Q: A tyrosine on a target helix lies against two side chains of a nanobody. What does the site around it want from a binder? The target is a CRISPR type III-associated protein domain-containing protein.

Target sequence: MIKSIQVMLTFDLRSEWHLGSGREGGAYADNLVQKNPDGLPIINGKTIKGLLRQAFNDANKYQWFPDADVDTIEHLFGREGTDLIASGALKCDSASLNLAEQHYFKENPSAIGHLYRVRHATAIDPQTGTAQDGSLRAMEVVIPMVMQSRLTLTTDNPKILKQFSKWLDLSLPLLCALGGKRRRGLGEVIVTATGQENY

Starting nanobody: QVQLVESGGGLVQPGGSLRLSCVASGFTIRYSTMNWFRQAPGKEREFVAGVGTAPGLTYYADSVKGRFTVSRDDAKNTVYLQMNSLKPEDTGVYYCKRTFGTTPDDLWGQGTQVTVSS

The two are predicted to dock like this:
């Protein structure tokens, strides 16, 4: 019998953070962050799924999942290297501000700008390790905040249904930074789960 | 049992001050937006003030800006509403409300009465 489990992830973002959109902002900033259509910050669901996949892979490599099968990662997250939107039993919504905060900013759009900062850094020449002549890079960052995402697991596998919350709790501590591989001091996060049994 | 309990209401003269408290139990407020609403007799419940999860994110109804200050103490699991320069139109029952997550999951307290009268 196919069943669904919903879990709320809470992203406690302890430092300024940057998840790039791939867009430039002209004179304002060279690199912009991910935003929803209302201009509010998000963590894209695809990004969340990728971060969770990495955490699960690491926890499984450390043998923290003694009850998991070899195929558990592929069942949850789908086959690596394919379009993950249509694959795997685990669906990850984008993380966003809570409903009260979203409502506030819808009524007060001029306040949205206070959620963002611009940080400046000199680009480093990879061959010399020194500052590139005439370079100054402006990066948009988001202030620290709490964001939430809903995970939905849909499967008929009774072992996975029984164990998923435990595997998640063991894996989440390994998810400690957003984008931190590229920026020291950015993206410090604590991710926690609140499980809720379904139908 | 999750609940919110308001306290600190009372009778006060115009121009006076009161400090309301809202204590949460059964959950931590750290990850929630906490709001104050009020309801005057014969009127609908209206938003007063709120404190979000982002640092320094506070917001107020126009009618209370500059007079009321909302704050939170996550270590004490408590939200405060400092009300200064009170006016008779501030009279009503004040409710604490939690908003958690991206779907409706609202939690309300039972309210505390504030009466501003000479």
């Amino acid at each position: 019998m196919i069943k669904s489990i919903q879990v709320m992830l809470t992203f406690d973002l302890r430092s300024e953070w940057h998840l790039g959109s791939g867009r430039e902002g002209g004179a304002y900033a060279d690199n912009l962050v991910q935003k929803n259509p209302d201009g509010l910050p998000i963590i894209n669901g695809k990004t969340i799924k990728g971060l969770l996949r990495q955490a699960f892979n690491d926890a499984n490599k450390y043998q923290w999942f003694p009850d998991a099968d070899v195929d558990t990662i592929e069942h949850l997250f789908g086959r690596e290297g394919t379009d993950l939107i249509a694959s795997g039993a685990l669906k990850c919504d984008s993380a966003s501000l809570n409903l009260a905060e979203q409502h506030y900013f819808k009524e007060n759009p001029s306040a949205i700008g206070h959620l963002y900062r611009v940080r400046h850094a000199t680009a480093i020449d990879p061959q010399t390790g020194t500052a590139q002549d005439g370079s100054l890079r402006a990066m948009e960052v988001v202030i620290p905040m709490v964001m939430q995402s809903r995970l939905t697991l849909t499967t008929d596998n009774p072992k996975i249904l029984k164990q998923f919350s435990k595997w998640l709790d063991l894996s989440l501590p390994l998810l400690c930074a957003l984008g931190g591989k590229r920026r020291r001091g950015l993206g410090e996060v604590i991710v926690t789960a609140t499980g809720q049994e379904n139908y | 049992q999750v609940q919110l309990v308001e306290s600190g209401g009372g009778l006060v003269q115009p121009g006076g001050s009161l400090r309301l408290s809202c204590v949460a139990s059964g959950f931590t407020i750290r990850y929630s937006t906490m709001n104050w609403f009020r309801q005057a007799p014969g009127k609908e419940r209206e938003f007063v003030a709120g404190v979000g999860t982002a640092p320094g994110l506070t917001y107020y109804a126009d009618s209370v800006k500059g007079r009321f200050t909302v704050s939170r103490d996550d270590a004490k699991n408590t939200v405060y509403l400092q009300m200064n320069s009170l006016k008779p139109e501030d009279t009503g029952v004040y409710y604490c409300k939690r908003t958690f997550g991206t779907t409706p999951d609202d939690l309300w307290g039972q309210g505390t009465q504030v009466t501003v009268s000479s």

A: That tyrosine is Y104, numbering each chain sequentially, with no antibody scheme. The site spans its helix and nearby strands and loops. All structures and outcomes here are computed estimates, and none has been measured. Each step edits the parent, meaning the best design so far.

Q: Binder F100, in CDR3, rests against target M8 and Q148. Can F100W be regarded as beneficial for engaging the target?

A: No, it is predicted to be detrimental. The variant has no reliable placement, so its contacts are unknown. Tryptophan may be too bulky for this strand surface.

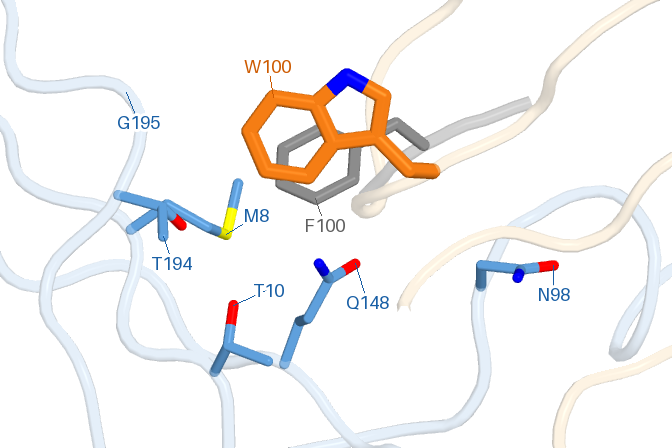
F100W near target M8, T10 and Q148, with the old side chain gray, the new one orange and target residues blue. Here and below, any dashes link polar atoms that lie close in one sampled model; the text follows the consensus of the predictions, so the two can differ.

Q: Binder Y59, in CDR2, leans on target Y104. Does the Y59L variant hold on more tightly?

A: Seemingly not; its predicted grip loosens, and its position becomes uncertain. Leucine may be a poor substitute for contact between two aromatic rings.

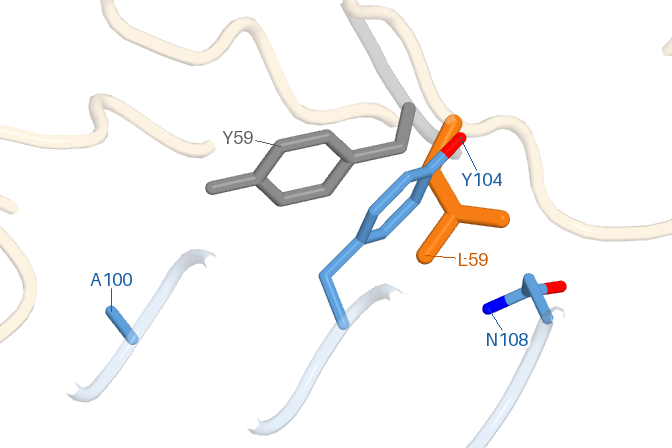
Y59L beside target A100, Y104 and N108.

Q: Binder T99, in CDR3, meets target L99 and A100. Is T99P an upgrade?

A: No, a predicted downgrade, with no trustworthy complex. Proline restricts the backbone and removes its amide hydrogen, which could distort the loop.

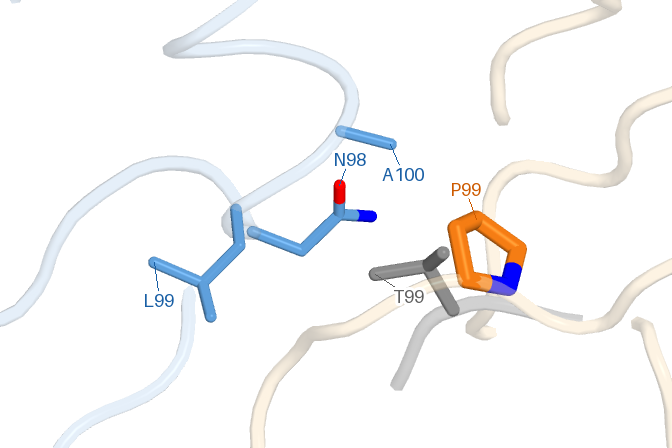
T99P laid onto the parent's pose, by target N98, L99 and A100.

Q: Does F100Q, replacing the binder's ring against target M8 and Q148, strengthen the hold?

A: No, computed binding gets weaker, and no clear arrangement emerges. Flexible, polar glutamine probably cannot stand in for a flat hydrophobic face.

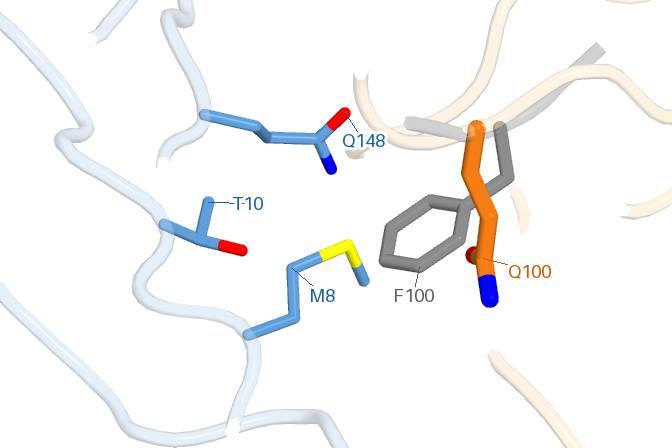
F100Q with target M8, T10 and Q148.

Q: Binder Y31, in CDR1, covers target T10, D12 and V146, and its backbone hydrogen-bonds to Q148. Is Y31W beneficial?

A: No, it is modelled as detrimental. The nanobody cannot be placed with confidence, perhaps because the larger ring crowds the strands.

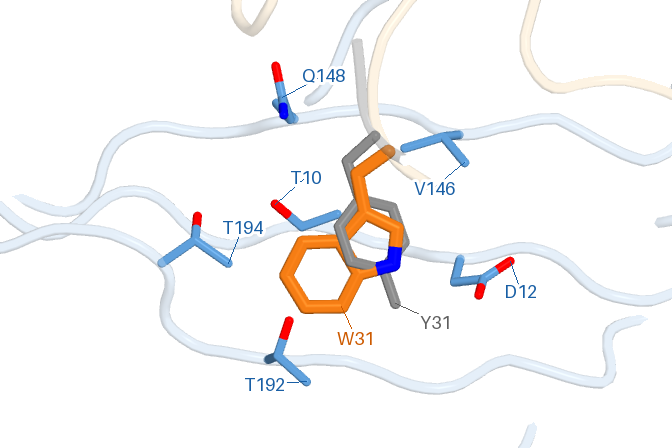
Y31W among target T10, D12, V146 and Q148.

Q: Binder T33, in CDR1, hydrogen-bonds to target N98 and touches A100. Does T33Q grip more tightly?

A: Seemingly not; the modelled hold loosens, leaving no dependable contacts. Glutamine can also hydrogen-bond, but it may overshoot a partner that short threonine just reaches.

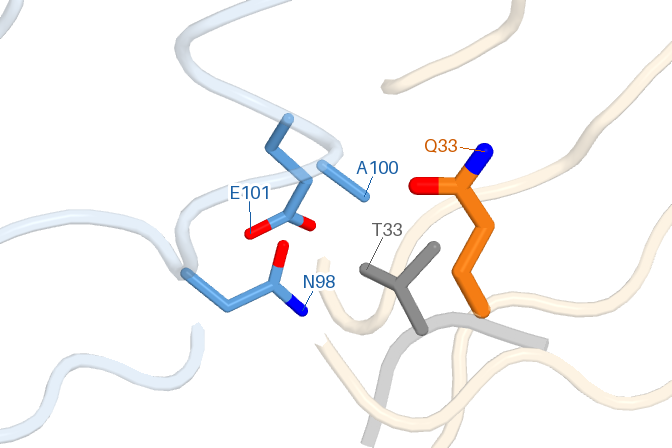
T33Q near target N98, A100 and E101.

Q: Binder Y59 contacts target Y104, and binder F100 meets target M8 and Q148. The backbone of CDR3's G101 hydrogen-bonds to target Q148 and the L99 backbone. Is Y59M with F100N and G101Q an upgrade?

A: No, a computed downgrade, without a settled pose. Losing two rings or the glycine could be responsible, but this step cannot separate them.

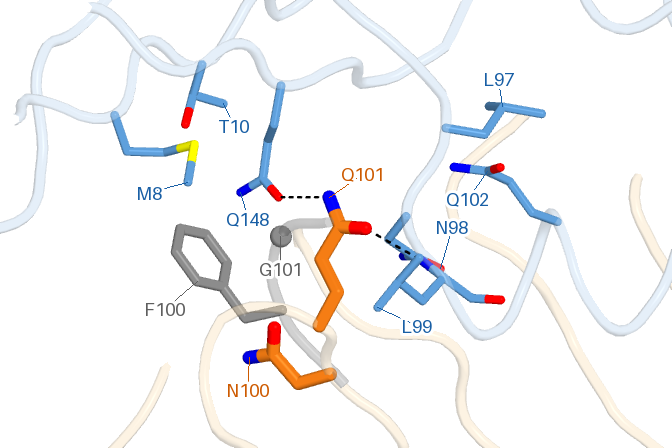
G101Q and F100N with target M8, L99 and Q148.

Q: Binder Y31 and F100 lie on the target strands, while CDR3's P104 grazes target L99. Do Y31N, F100Y and P104L together strengthen binding?

A: No, it is expected to weaken. The resulting interface is too uncertain to explain why, and no single edit can take the blame.

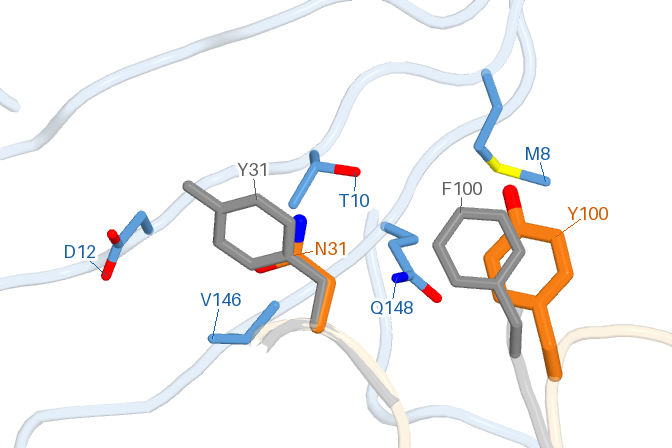
Y31N and F100Y overlaid on the parent's pose, near target M8, D12 and V146.

Q: Binder Y59 meets target Y104, and binder G101 makes its two backbone hydrogen bonds. Neighbouring T102 brushes target residues including S96 and L97. Is combining Y59W, G101L and T102N beneficial?

A: No, the prediction is detrimental, with no credible docking. All three edits add bulk, so crowding is plausible, though its source is unresolved.

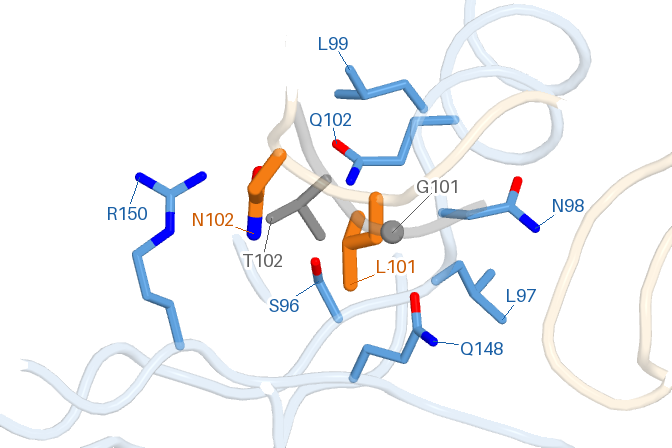
G101L and T102N beside target S96, L99 and Q148.

Q: F100L keeps a hydrophobic binder residue opposite target M8 and Q148. Does it hold more tightly?

A: Seemingly not; its computed grip slackens and its placement is doubtful. With tryptophan and glutamine also faring worse, phenylalanine's particular size and shape appear to matter.

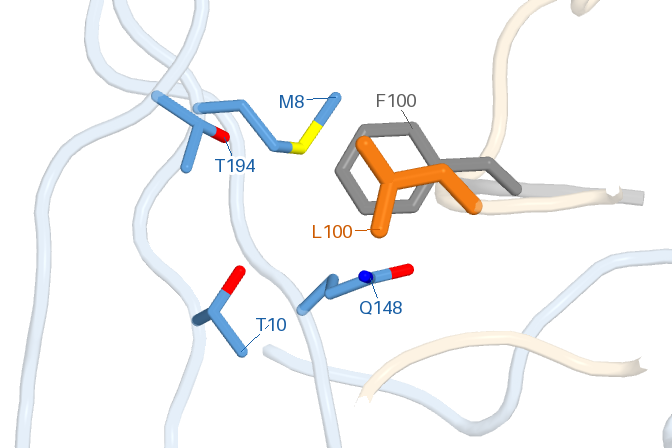
F100L near target M8, T10 and Q148.

Q: In CDR2, T53 hydrogen-bonds to target E101 through backbone and side chain and touches V146, while binder L57 meets target E101, Y104 and F105. Is T53Y with L57I, plus Y31N over the strands, an upgrade?

A: No, a modelled downgrade, with no firm geometry. Replacing the small hydrogen-bonding threonine may be costly, but either accompanying edit could matter too.

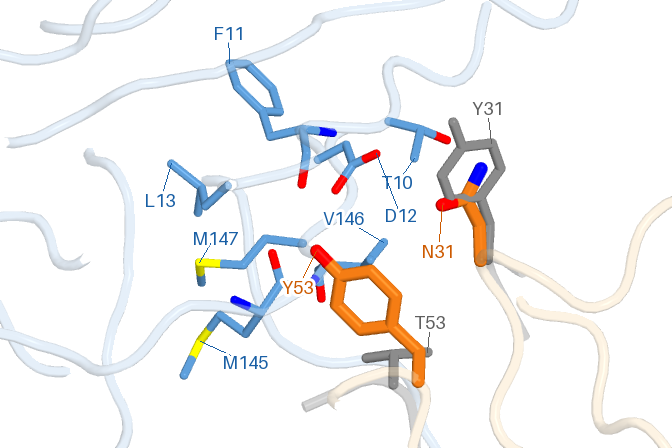
T53Y and Y31N superimposed on the parent's pose, with target D12, M145 and V146.

Q: Binder G101 links by backbone hydrogen bonds to target L99 and Q148. Does G101A alone strengthen the hold?

A: No, predicted binding weakens and the complex is poorly defined. Even a methyl group may obstruct the close approach, or the loop may need backbone angles that favor glycine.

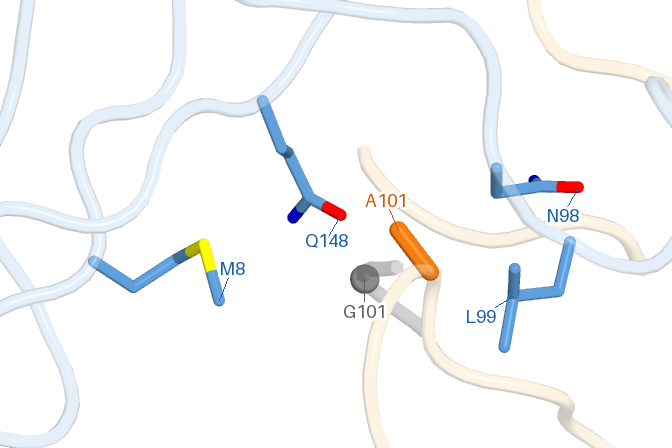
G101A by target N98, L99 and Q148.

Q: The parent is still the starting design, with Y31 on target T10, D12 and V146 and bonded to Q148. Can Y31L be regarded as beneficial?

A: Yes, it is predicted to be beneficial, and it becomes the parent. L31 keeps the packing against D12 and V146, but loses that against T10 and the Q148 hydrogen bond. Binder F100 also loses target M8. A compact hydrophobe may fit more comfortably than a ring, though the contacts alone do not explain the gain.

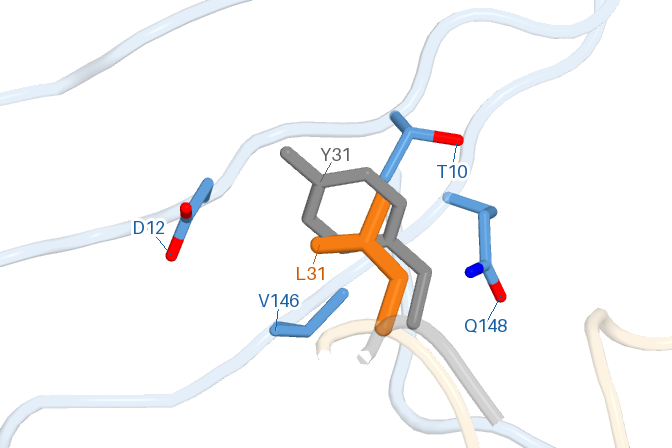
Y31L among target T10, D12, V146 and Q148.

Q: Binder Y59 still rests on target Y104. Does the Y59I variant hold on more tightly?

A: Seemingly not; its predicted grip loosens greatly, and no convincing pose remains. Like leucine, isoleucine is hydrophobic but lacks tyrosine's ring and hydroxyl, suggesting that greasiness is not enough here.

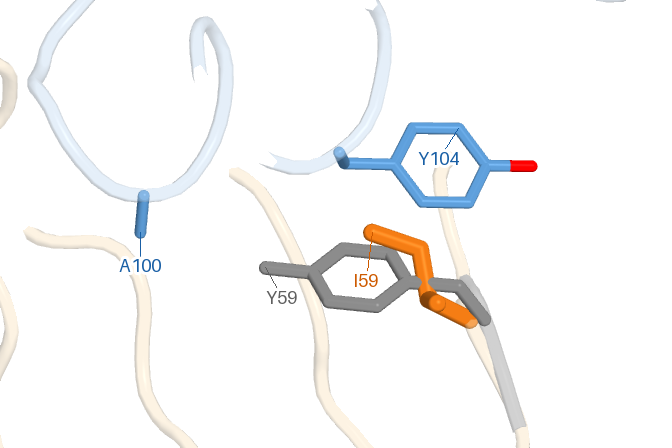
Y59I laid onto the parent's pose, beside target A100 and Y104.

Q: Binder L31 sits against target D12 and V146. Is L31P an upgrade?

A: No, a large predicted downgrade. Proline only skims target T10, V146 and Q148. It probably lacks leucine's reach and may also bend CDR1.

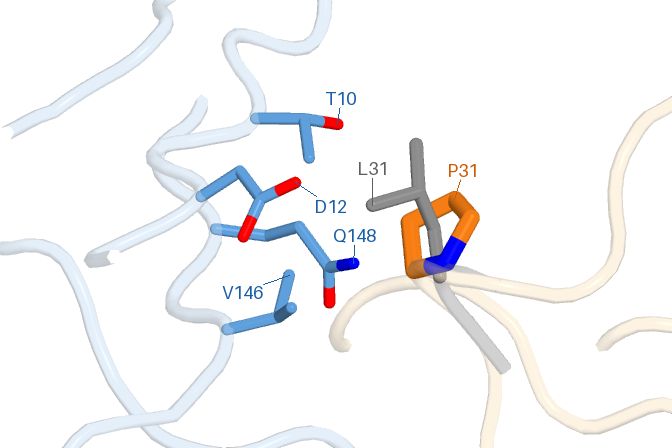
L31P with target T10, D12, V146 and Q148.

Q: Binder A54, in CDR2, touches target I143. Does A54M strengthen the hold?

A: Yes, it greatly strengthens modelled binding and joins Y31L in the parent. M54 reaches target L97, F105, L115, I143 and M145. Its long, flexible side chain seems to fill a hydrophobic pocket that alanine leaves mostly empty. Binder T53 also gains packing against target E101, while binder L57 loses target F105.

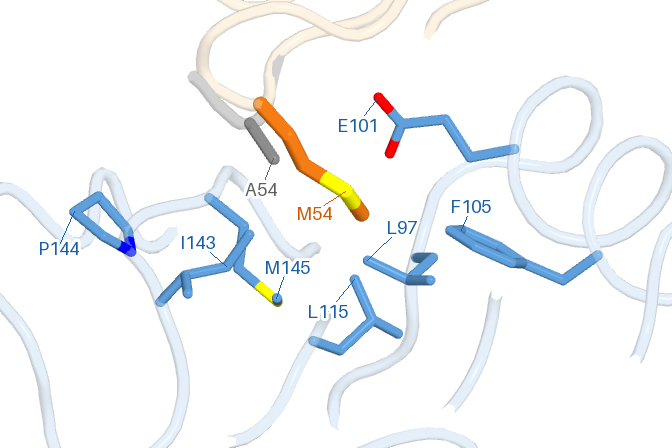
A54M among target L97, F105, L115, I143 and M145.

Q: In this parent, binder T33 hydrogen-bonds to target N98 and E101 and touches A100. Is T33W beneficial?

A: No, it is computed to be strongly detrimental, with no reliable bound arrangement. Together with T33Q, this suggests a spot with room for only a small side chain.

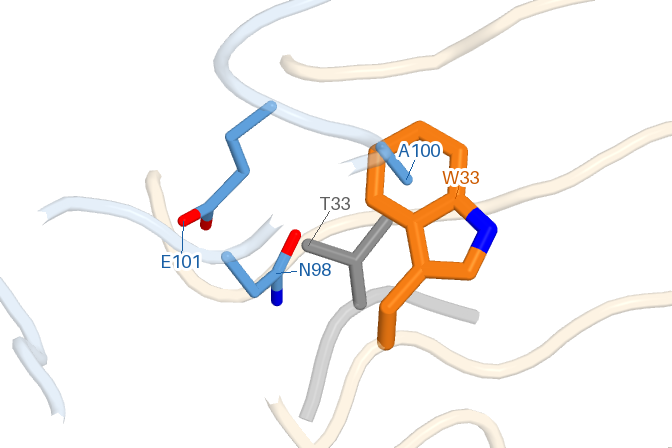
T33W near target N98, A100 and E101.

Q: Binder I29 and M34 in CDR1, and D105 in CDR3, make no consistent contact with the target. Does a variant with I29V, M34I and D105N hold more tightly?

A: Seemingly yes, by prediction, and all three edits are kept. The new residues make no lasting contact either, and binder T33 loses its hydrogen bond to target E101, so the contacts do not account for the gain. Loop shape or the removal of a negative charge might contribute, but no edit can be credited alone.

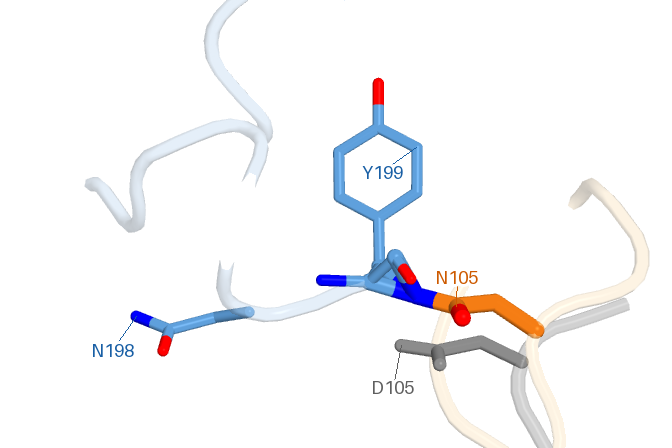
D105N with target N198 and Y199.

Q: Which design comes out best overall?

A: The one carrying I29V, Y31L, M34I, A54M and D105N. It is predicted to bind far better than the start, with a confidently modelled interface.

Final nanobody: QVQLVESGGGLVQPGGSLRLSCVASGFTVRLSTINWFRQAPGKEREFVAGVGTMPGLTYYADSVKGRFTVSRDDAKNTVYLQMNSLKPEDTGVYYCKRTFGTTPNDLWGQGTQVTVSS

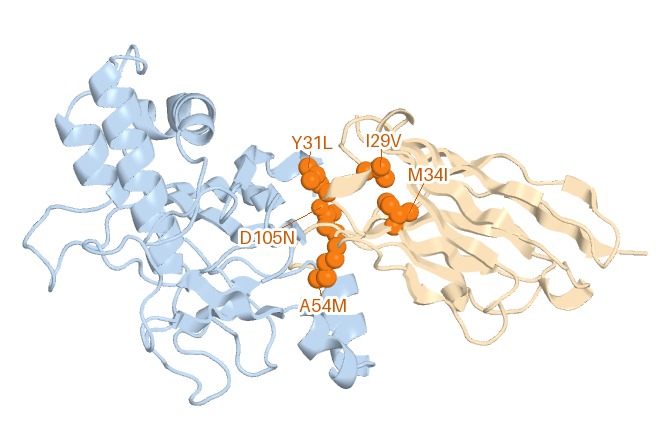
The whole final complex, with the target pale blue, the binder pale orange and side chains that differ from the start as orange spheres.

Q: So what does this target want from a binder?

A: The predictions favor methionine at binder position 54, reaching into the hydrophobic pocket around target L97, F105 and I143. At binder position 31, leucine against target D12 and V146 is preferred to tyrosine, tryptophan or proline. They also favor keeping binder Y59 against target Y104, alongside binder L57, and binder F100 against target Q148.

The favored polar contacts come largely from small binder residues: T33 bonds to target N98, T53 to target E101 and the V146 backbone, and G101 to target L99 and Q148. Binder R30 forms a salt bridge with target D12, and binder T103 a hydrogen bond with target R150, though no edit tests either.

The predictions argue against extra bulk at binder positions 33 and 101, proline at 31 or 99, leucine or isoleucine at 59, and tryptophan, glutamine or leucine at 100. They reward added size where a pocket seems able to receive it, and small residues where hydrogen bonds bring the chains close.